Side-chain replacements in a minibinder against ribosomal protein S18-alanine N-acetyltransferase

The target is ribosomal protein S18-alanine N-acetyltransferase from Pseudomonadota.

Target sequence: MAHTVRPASPVDASGLAAIDTRVNISPWTETQFAAACAGGEGNHAWALVVEEDGRLEGFVVVSQVLDEATLLSIAIAPPQQRRGLGRLLLSAALARAQRDGAQRCLLEVRETNVAARRLYTENGFALDGVRKNYYPCEGGREDAVLMSKELKGTANECA

Starting binder: MSFSQHPPDPEEWFKRERVRVGERLVELIEELIEEGKSIEAVLKLVKEFVEYMEFMYKILFGDQ

A model of the two together, with the target as the first chain:
């Protein structure tokens, strides 16, 4: 069965929160997801979901301002933790960000999240720096790796 | 699995946005001035930035 990627809407918020609670240390609430998915004038965030057989399997949340996009969150629900779904969502999100005028996409990721860093590196993100003690973790805080991808300069060759 | 995670608190978020969006805003304003564009064009960028910051602050931290 093929997966379907579509824009999220406020009715997805409870499903997104359920996924986020299972996979993130500091999950967003249903209210936060609903606000990100509201759309309309003055909305600076949006989300895409990936579905299979009507079930939400994952999401990506992006904010966008000026010519900059930020990938705020990307998550895949257990047990569908396949790297293919993460790549699918990331590719769709970058394509939309570029269509909407973004010339660059930025993100932060936990230094210890090797799988995510590999996903981003394989998809053209480069290291920008490290933000020390950015994320809470067990017994303290851990660093974030800052990464970015140019969208303007790669449009002609980007798959 | 989670591949990325939103900013953890307002101070860290603001520090990040200063470097990322704040510096870009200044660059775009400088480009408009160099091109001889109107003050109205500059004010539209500033307004967009303020609206973005208010929106994101509310969405990220408004329920906290």
């Amino acid at each position: 069965m093929a997966h379907t990627v579509r824009p999220a809407s406020p009715v997805d918020a409870s499903g997104l929160a359920a996924i986020d609670t299972r996979v993130n240390i500091s999950p967003w609430t249903e209210t936060q997801f609903a606000a990100a998915c509201a759309g309309g004038e003055g909305n600076h965030a949006w989300a895409l979901v990936v579905e299979e057989d009507g079930r939400l399997e994952g999401f990506v949340v992006v904010s966008q301002v000026l010519d900059e996009a930020t990938l705020l969150s990307i998550a895949i629900a257990p047990p569908q933790q396949r790297r293919g779904l993460g790549r699918l969502l990331l590719s769709a999100a970058l394509a939309r960000a570029q269509r909407d005028g973004a010339q660059r996409c930025l993100l932060e990721v936990r230094e210890t999240n090797v799988a995510a860093r590999r996903l981003y590196t394989e998809n053209g993100f480069a290291l920008d720096g490290v933000r020390k003690n950015y994320y809470p973790c067990e017994g303290g805080r851990e660093d974030a790796v800052l990464m970015s991808k140019e969208l303007k300069g790669t449009a002609n060759e980007c798959a | 699995m989670s591949f990325s995670q939103h900013p953890p608190d307002p101070e860290e978020w603001f520090k990040r946005e200063r470097v990322r969006v704040g510096e870009r805003l200044v660059e775009l304003i400088e480009e408009l001035i160099e091109e001889g564009k109107s003050i109205e064009a500059v004010l539209k960028l500033v307004k967009e930035f303020v609206e973005y910051m208010e929106f994101m602050y509310k969405i990220l931290f408004g329920d906290q």

All structures and outcomes here come from computation, and no affinity is measured.

The first variant is Q5E, in the loop after the binder's opening strand, where glutamine hydrogen-bonds to target R110 and, through its backbone, to Y135. It outperforms the starting design in silico and becomes the current lead. Glutamate lies against target N24, R110 and Y135 and forms a salt bridge with R110, so the added charge pairing probably explains the gain.

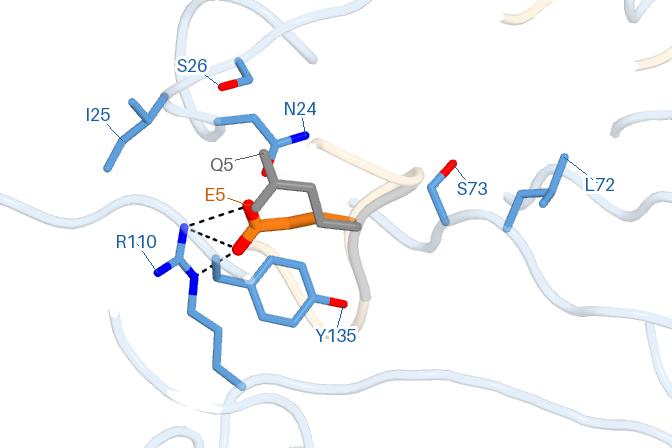
Q5E near target N24, R110 and Y135, with the old side chain gray, the new one orange and target residues blue. Here and below, any dashes link polar atoms that lie close in one sampled model; the discussion ignores those that don't recur across predictions.

E5S puts serine in place of the glutamate paired with target R110. The variant ranks lower. Serine touches only target Y135 and is probably too short, as well as uncharged, to engage the arginine.

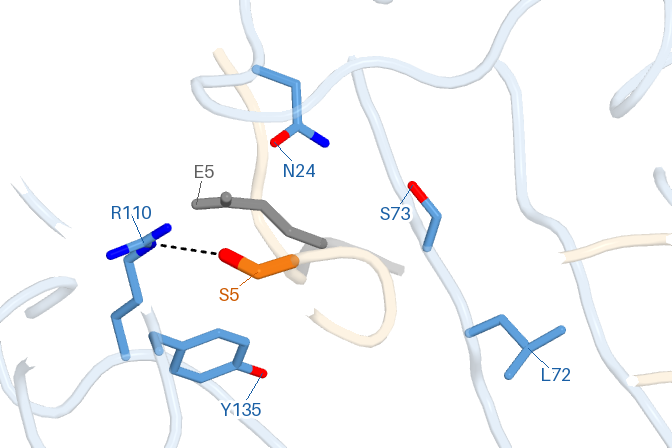
E5S with target N24, R110 and Y135.

E5D shortens the same glutamate by one carbon. The ranking is essentially unchanged, and E5 stays. Aspartate still meets target N24 and pairs with R110, suggesting that either acid can serve.

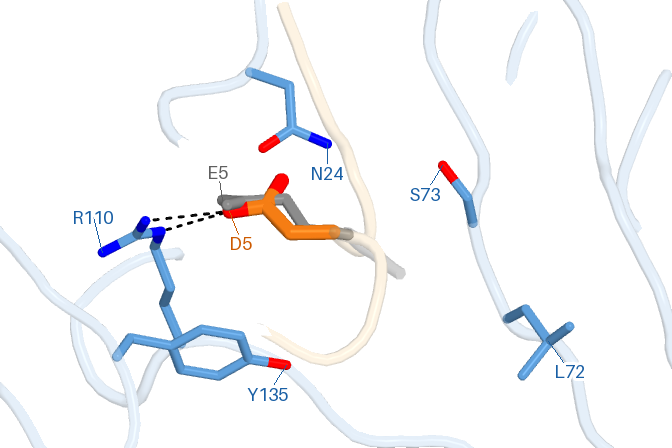
E5D beside target N24, R110 and Y135.

E5L/R16N replaces that glutamate along with R16, a first-helix residue lying against the like-charged target R131. The pair performs on a par with the current lead and is not kept. L5 settles among target L71, L72, L107, E108, V109 and Y120, while N16 still touches R131. New hydrophobic contact or relief of repulsion may offset the lost salt bridge, but the two cannot be separated.

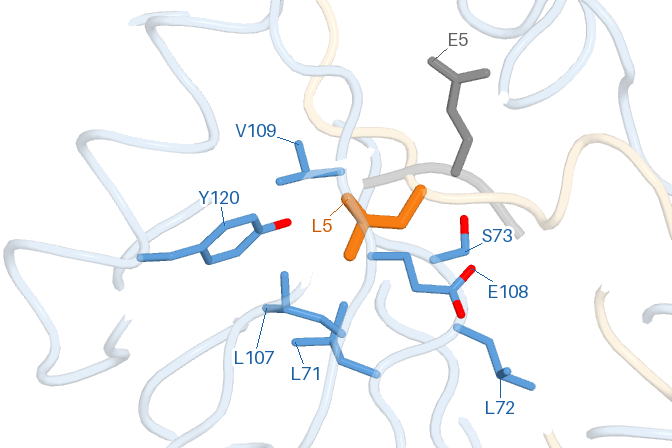
E5L among target L71, L72, L107, E108, V109 and Y120.

Y52I changes a second-helix tyrosine that rests against target H44, Q64 and V65 and hydrogen-bonds to S63. It is predicted to destabilize the complex. Isoleucine retains H44 and V65 but loses Q64 and S63, probably for lack of the ring's reach and hydroxyl.

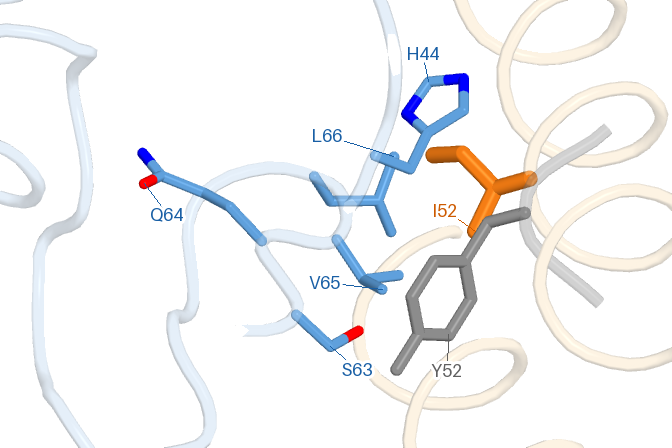
Y52I with target H44, S63, Q64 and V65.

L45F/E48F alters the same helix, where L45 touches target L66 and E48 lies against V65 and L66, hydrogen-bonding to the latter's backbone. This variant ranks far lower. F45 finds no lasting partner, F48 meets target H44 and V65, and binder L25 also loses L66. Disrupted contact around that target leucine is a likely cause, though neither replacement can be singled out.

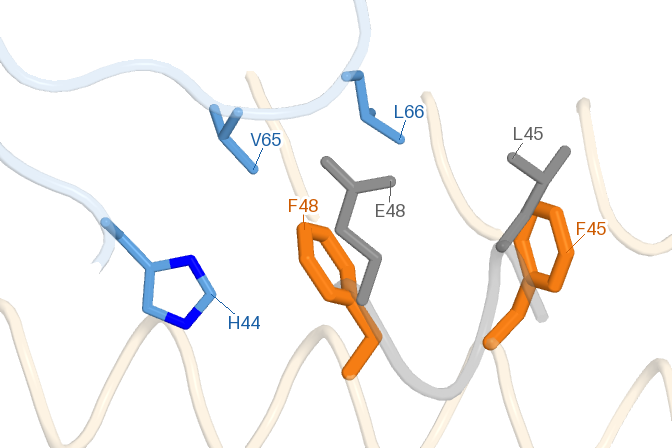
L45F/E48F near target H44, V65 and L66.

E35K reverses the charge of a first-helix residue that has no persistent contact with the target. It ranks higher and joins Q5E in the current lead. Lysine also stays clear of the target, so the contacts do not explain the improvement.

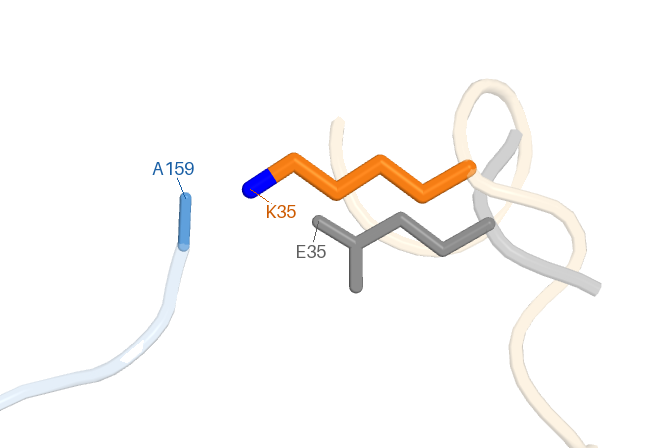
E35K shown with target A159.

L60D replaces a leucine near the binder's C-terminus that only grazes target W28 and Q32. The variant underperforms badly in silico. The prediction yields no reliable placement of the binder, so its contacts are unknown. A charge may be poorly tolerated beside the tryptophan, or the binder's own fold may need the leucine.

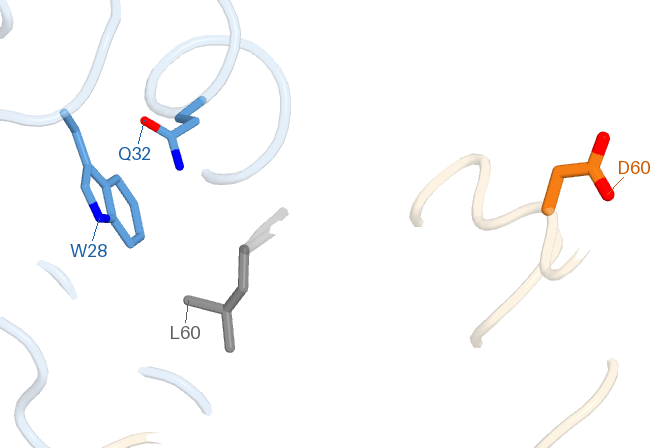
L60D near target W28 and Q32, with the variant overlaid on the earlier design's pose.

E5Y/E48L replaces two glutamates, one paired with target R110 and the other hydrogen-bonded to the backbone of target L66. Together they are predicted to destabilize the complex. Y5 touches only target Y135, and L48 merely brushes H44 and V65. Both polar interactions disappear, and either loss could contribute.

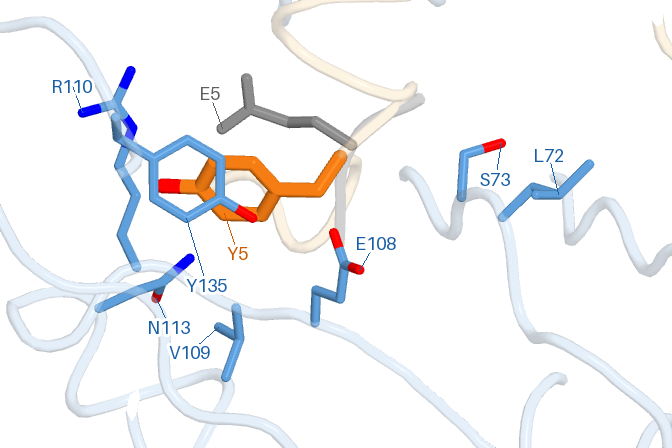
E5Y with target E108, R110 and Y135.

F55P puts proline in the second helix, where phenylalanine lies against target N43, H44 and A45. The ranking falls steeply. Proline makes no sustained contact, and binder L45 loses target L66. Removing the aromatic surface and distorting the helix probably both matter.

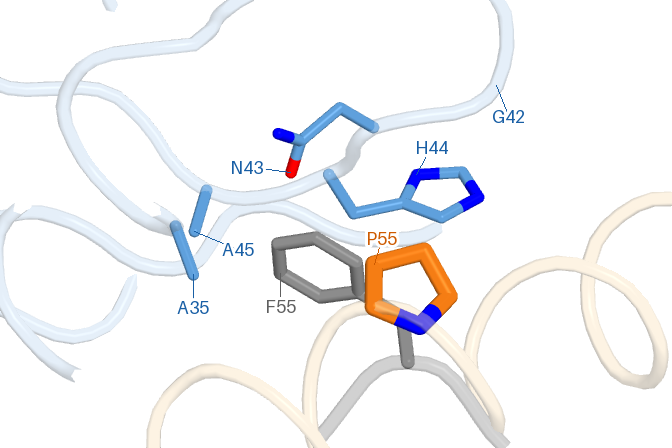
F55P beside target N43, H44 and A45.

H6G removes a loop side chain that touches target W28, F33 and S73 and hydrogen-bonds to D20 and S73, while its backbone bonds to L72. The variant ranks about level with the current lead and is set aside. Glycine only skims target W28, L72 and S73. Histidine may contribute little overall, perhaps because burying its polar ring costs what its contacts gain.

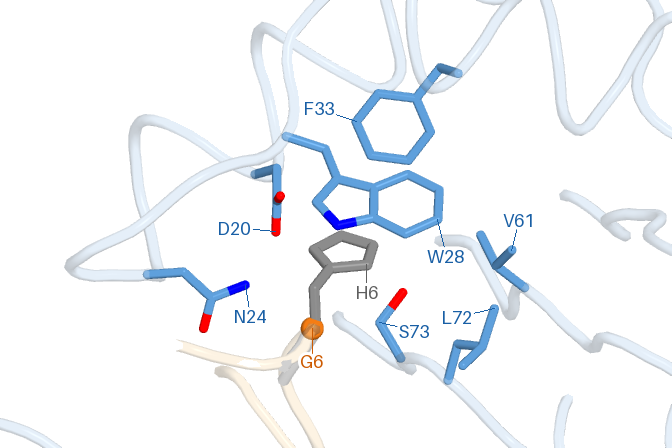
H6G with target D20, W28, F33, L72 and S73.

H6F/P10Y replaces that histidine along with a proline at the start of the first helix that has no regular target partner. The pair outperforms the current lead in silico, and both replacements are carried forward. F6 keeps the backbone bond to target L72 and nestles among D20, W28, F33, F59, V61, L72 and S73, while Y10 hydrogen-bonds to target Q32. A nonpolar ring plausibly suits this largely hydrophobic pocket, but neither replacement is tested alone.

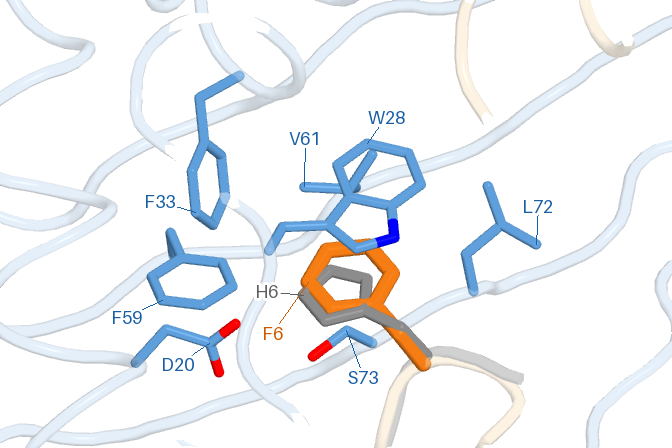
H6F among target D20, W28, F33, F59, V61, L72 and S73.

M56L changes a second-helix methionine that now makes only glancing contact with target S63 and L72. Predicted stability hardly moves, and M56 stays. Leucine has no consistent target partner, suggesting that little depends on those light contacts.

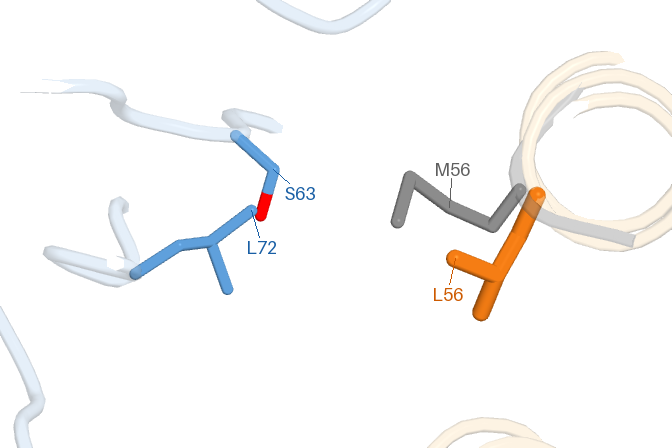
M56L near target S63 and L72.

E51S shortens a second-helix glutamate that just reaches target H44. The variant ranks much the same and is not adopted. Serine sits against H44 and hydrogen-bonds to it, but binder E12 loses contact with target Y134, and the changes may cancel.

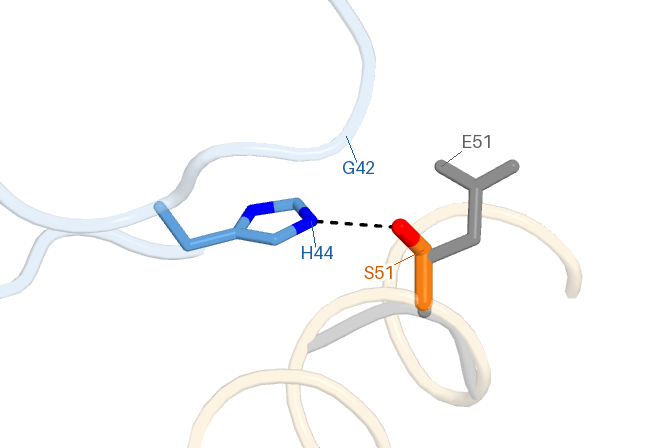
E51S with target G42 and H44.

L45M exchanges the leucine touching target L66 for a more flexible hydrophobic residue. The result is a tie in silico, so L45 remains. Methionine keeps the L66 contact and appears to do the same job.

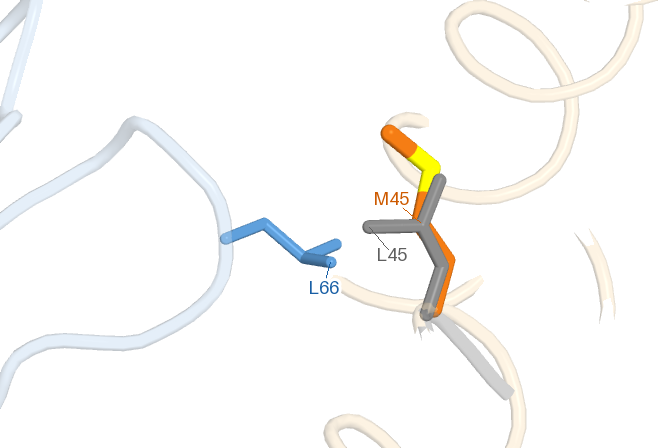
L45M beside target L66.

Y52L replaces the tyrosine that now lies against target H44, S63 and V65 and hydrogen-bonds to S63. It is predicted to destabilize the complex severely. Like isoleucine, leucine keeps H44 and V65 but loses S63. Both results point to a need for the ring, its hydroxyl or both, although the contacts do not account for the larger drop here.

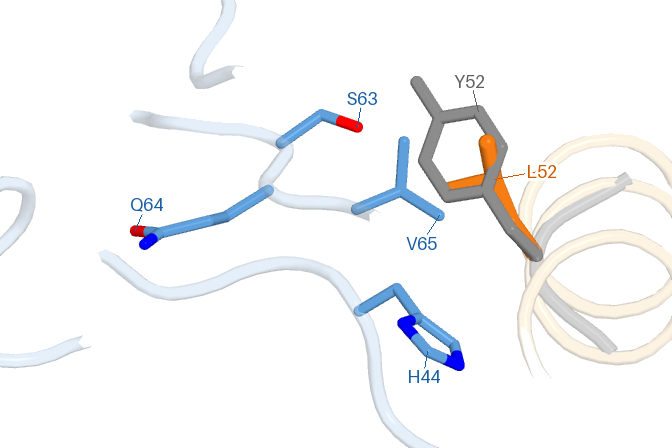
Y52L with target H44, S63, Q64 and V65.

The best design overall carries Q5E/H6F/P10Y/E35K. It ranks far higher than the starting binder, and its interface is predicted with confidence.

Final binder: MSFSEFPPDYEEWFKRERVRVGERLVELIEELIEKGKSIEAVLKLVKEFVEYMEFMYKILFGDQ

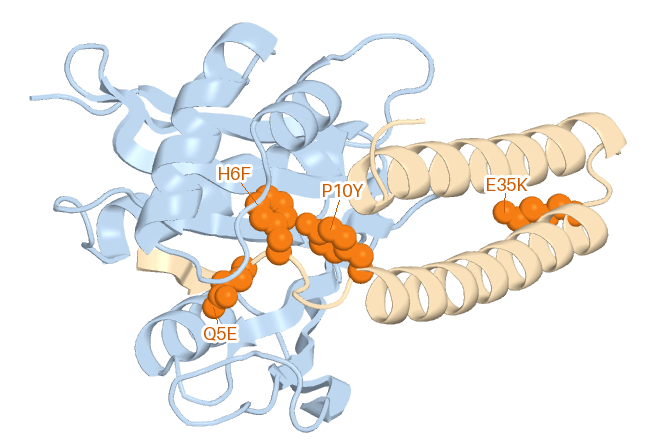
The final complex, with the target pale blue, the binder pale orange and the side chains that differ from the start as orange spheres.

For this target, the predictions favor an acid at binder position 5 to pair with target R110. Leucine holds level there only in a variant that also carries R16N. They favor phenylalanine at 6, in the pocket lined by target W28, F33, F59 and V61, together with tyrosine at 10 facing target Q32. Lysine at 35 helps for reasons the contacts leave open.

Along the binder's second helix, the predictions favor leucine or methionine at 45 against target L66, tyrosine at 52 reaching target S63, phenylalanine at 55 against target N43, H44 and A45, and keeping leucine at 60. Glutamate at 48 also seems worth keeping for its bond to the target backbone, although it is replaced only in pairs. Positions 51 and 56 tolerate the replacements tried.

Other parts of the modelled interface go untested. Binder residues 1 to 4 form a strand bonded to target I74 and I76, with F3 against target A116 and L119, and binder R20 and R24 pair with target E68 and D67.

The predictions argue against serine at binder position 5, isoleucine or leucine at 52, proline at 55, aspartate at 60, and the combinations L45F/E48F and E5Y/E48L.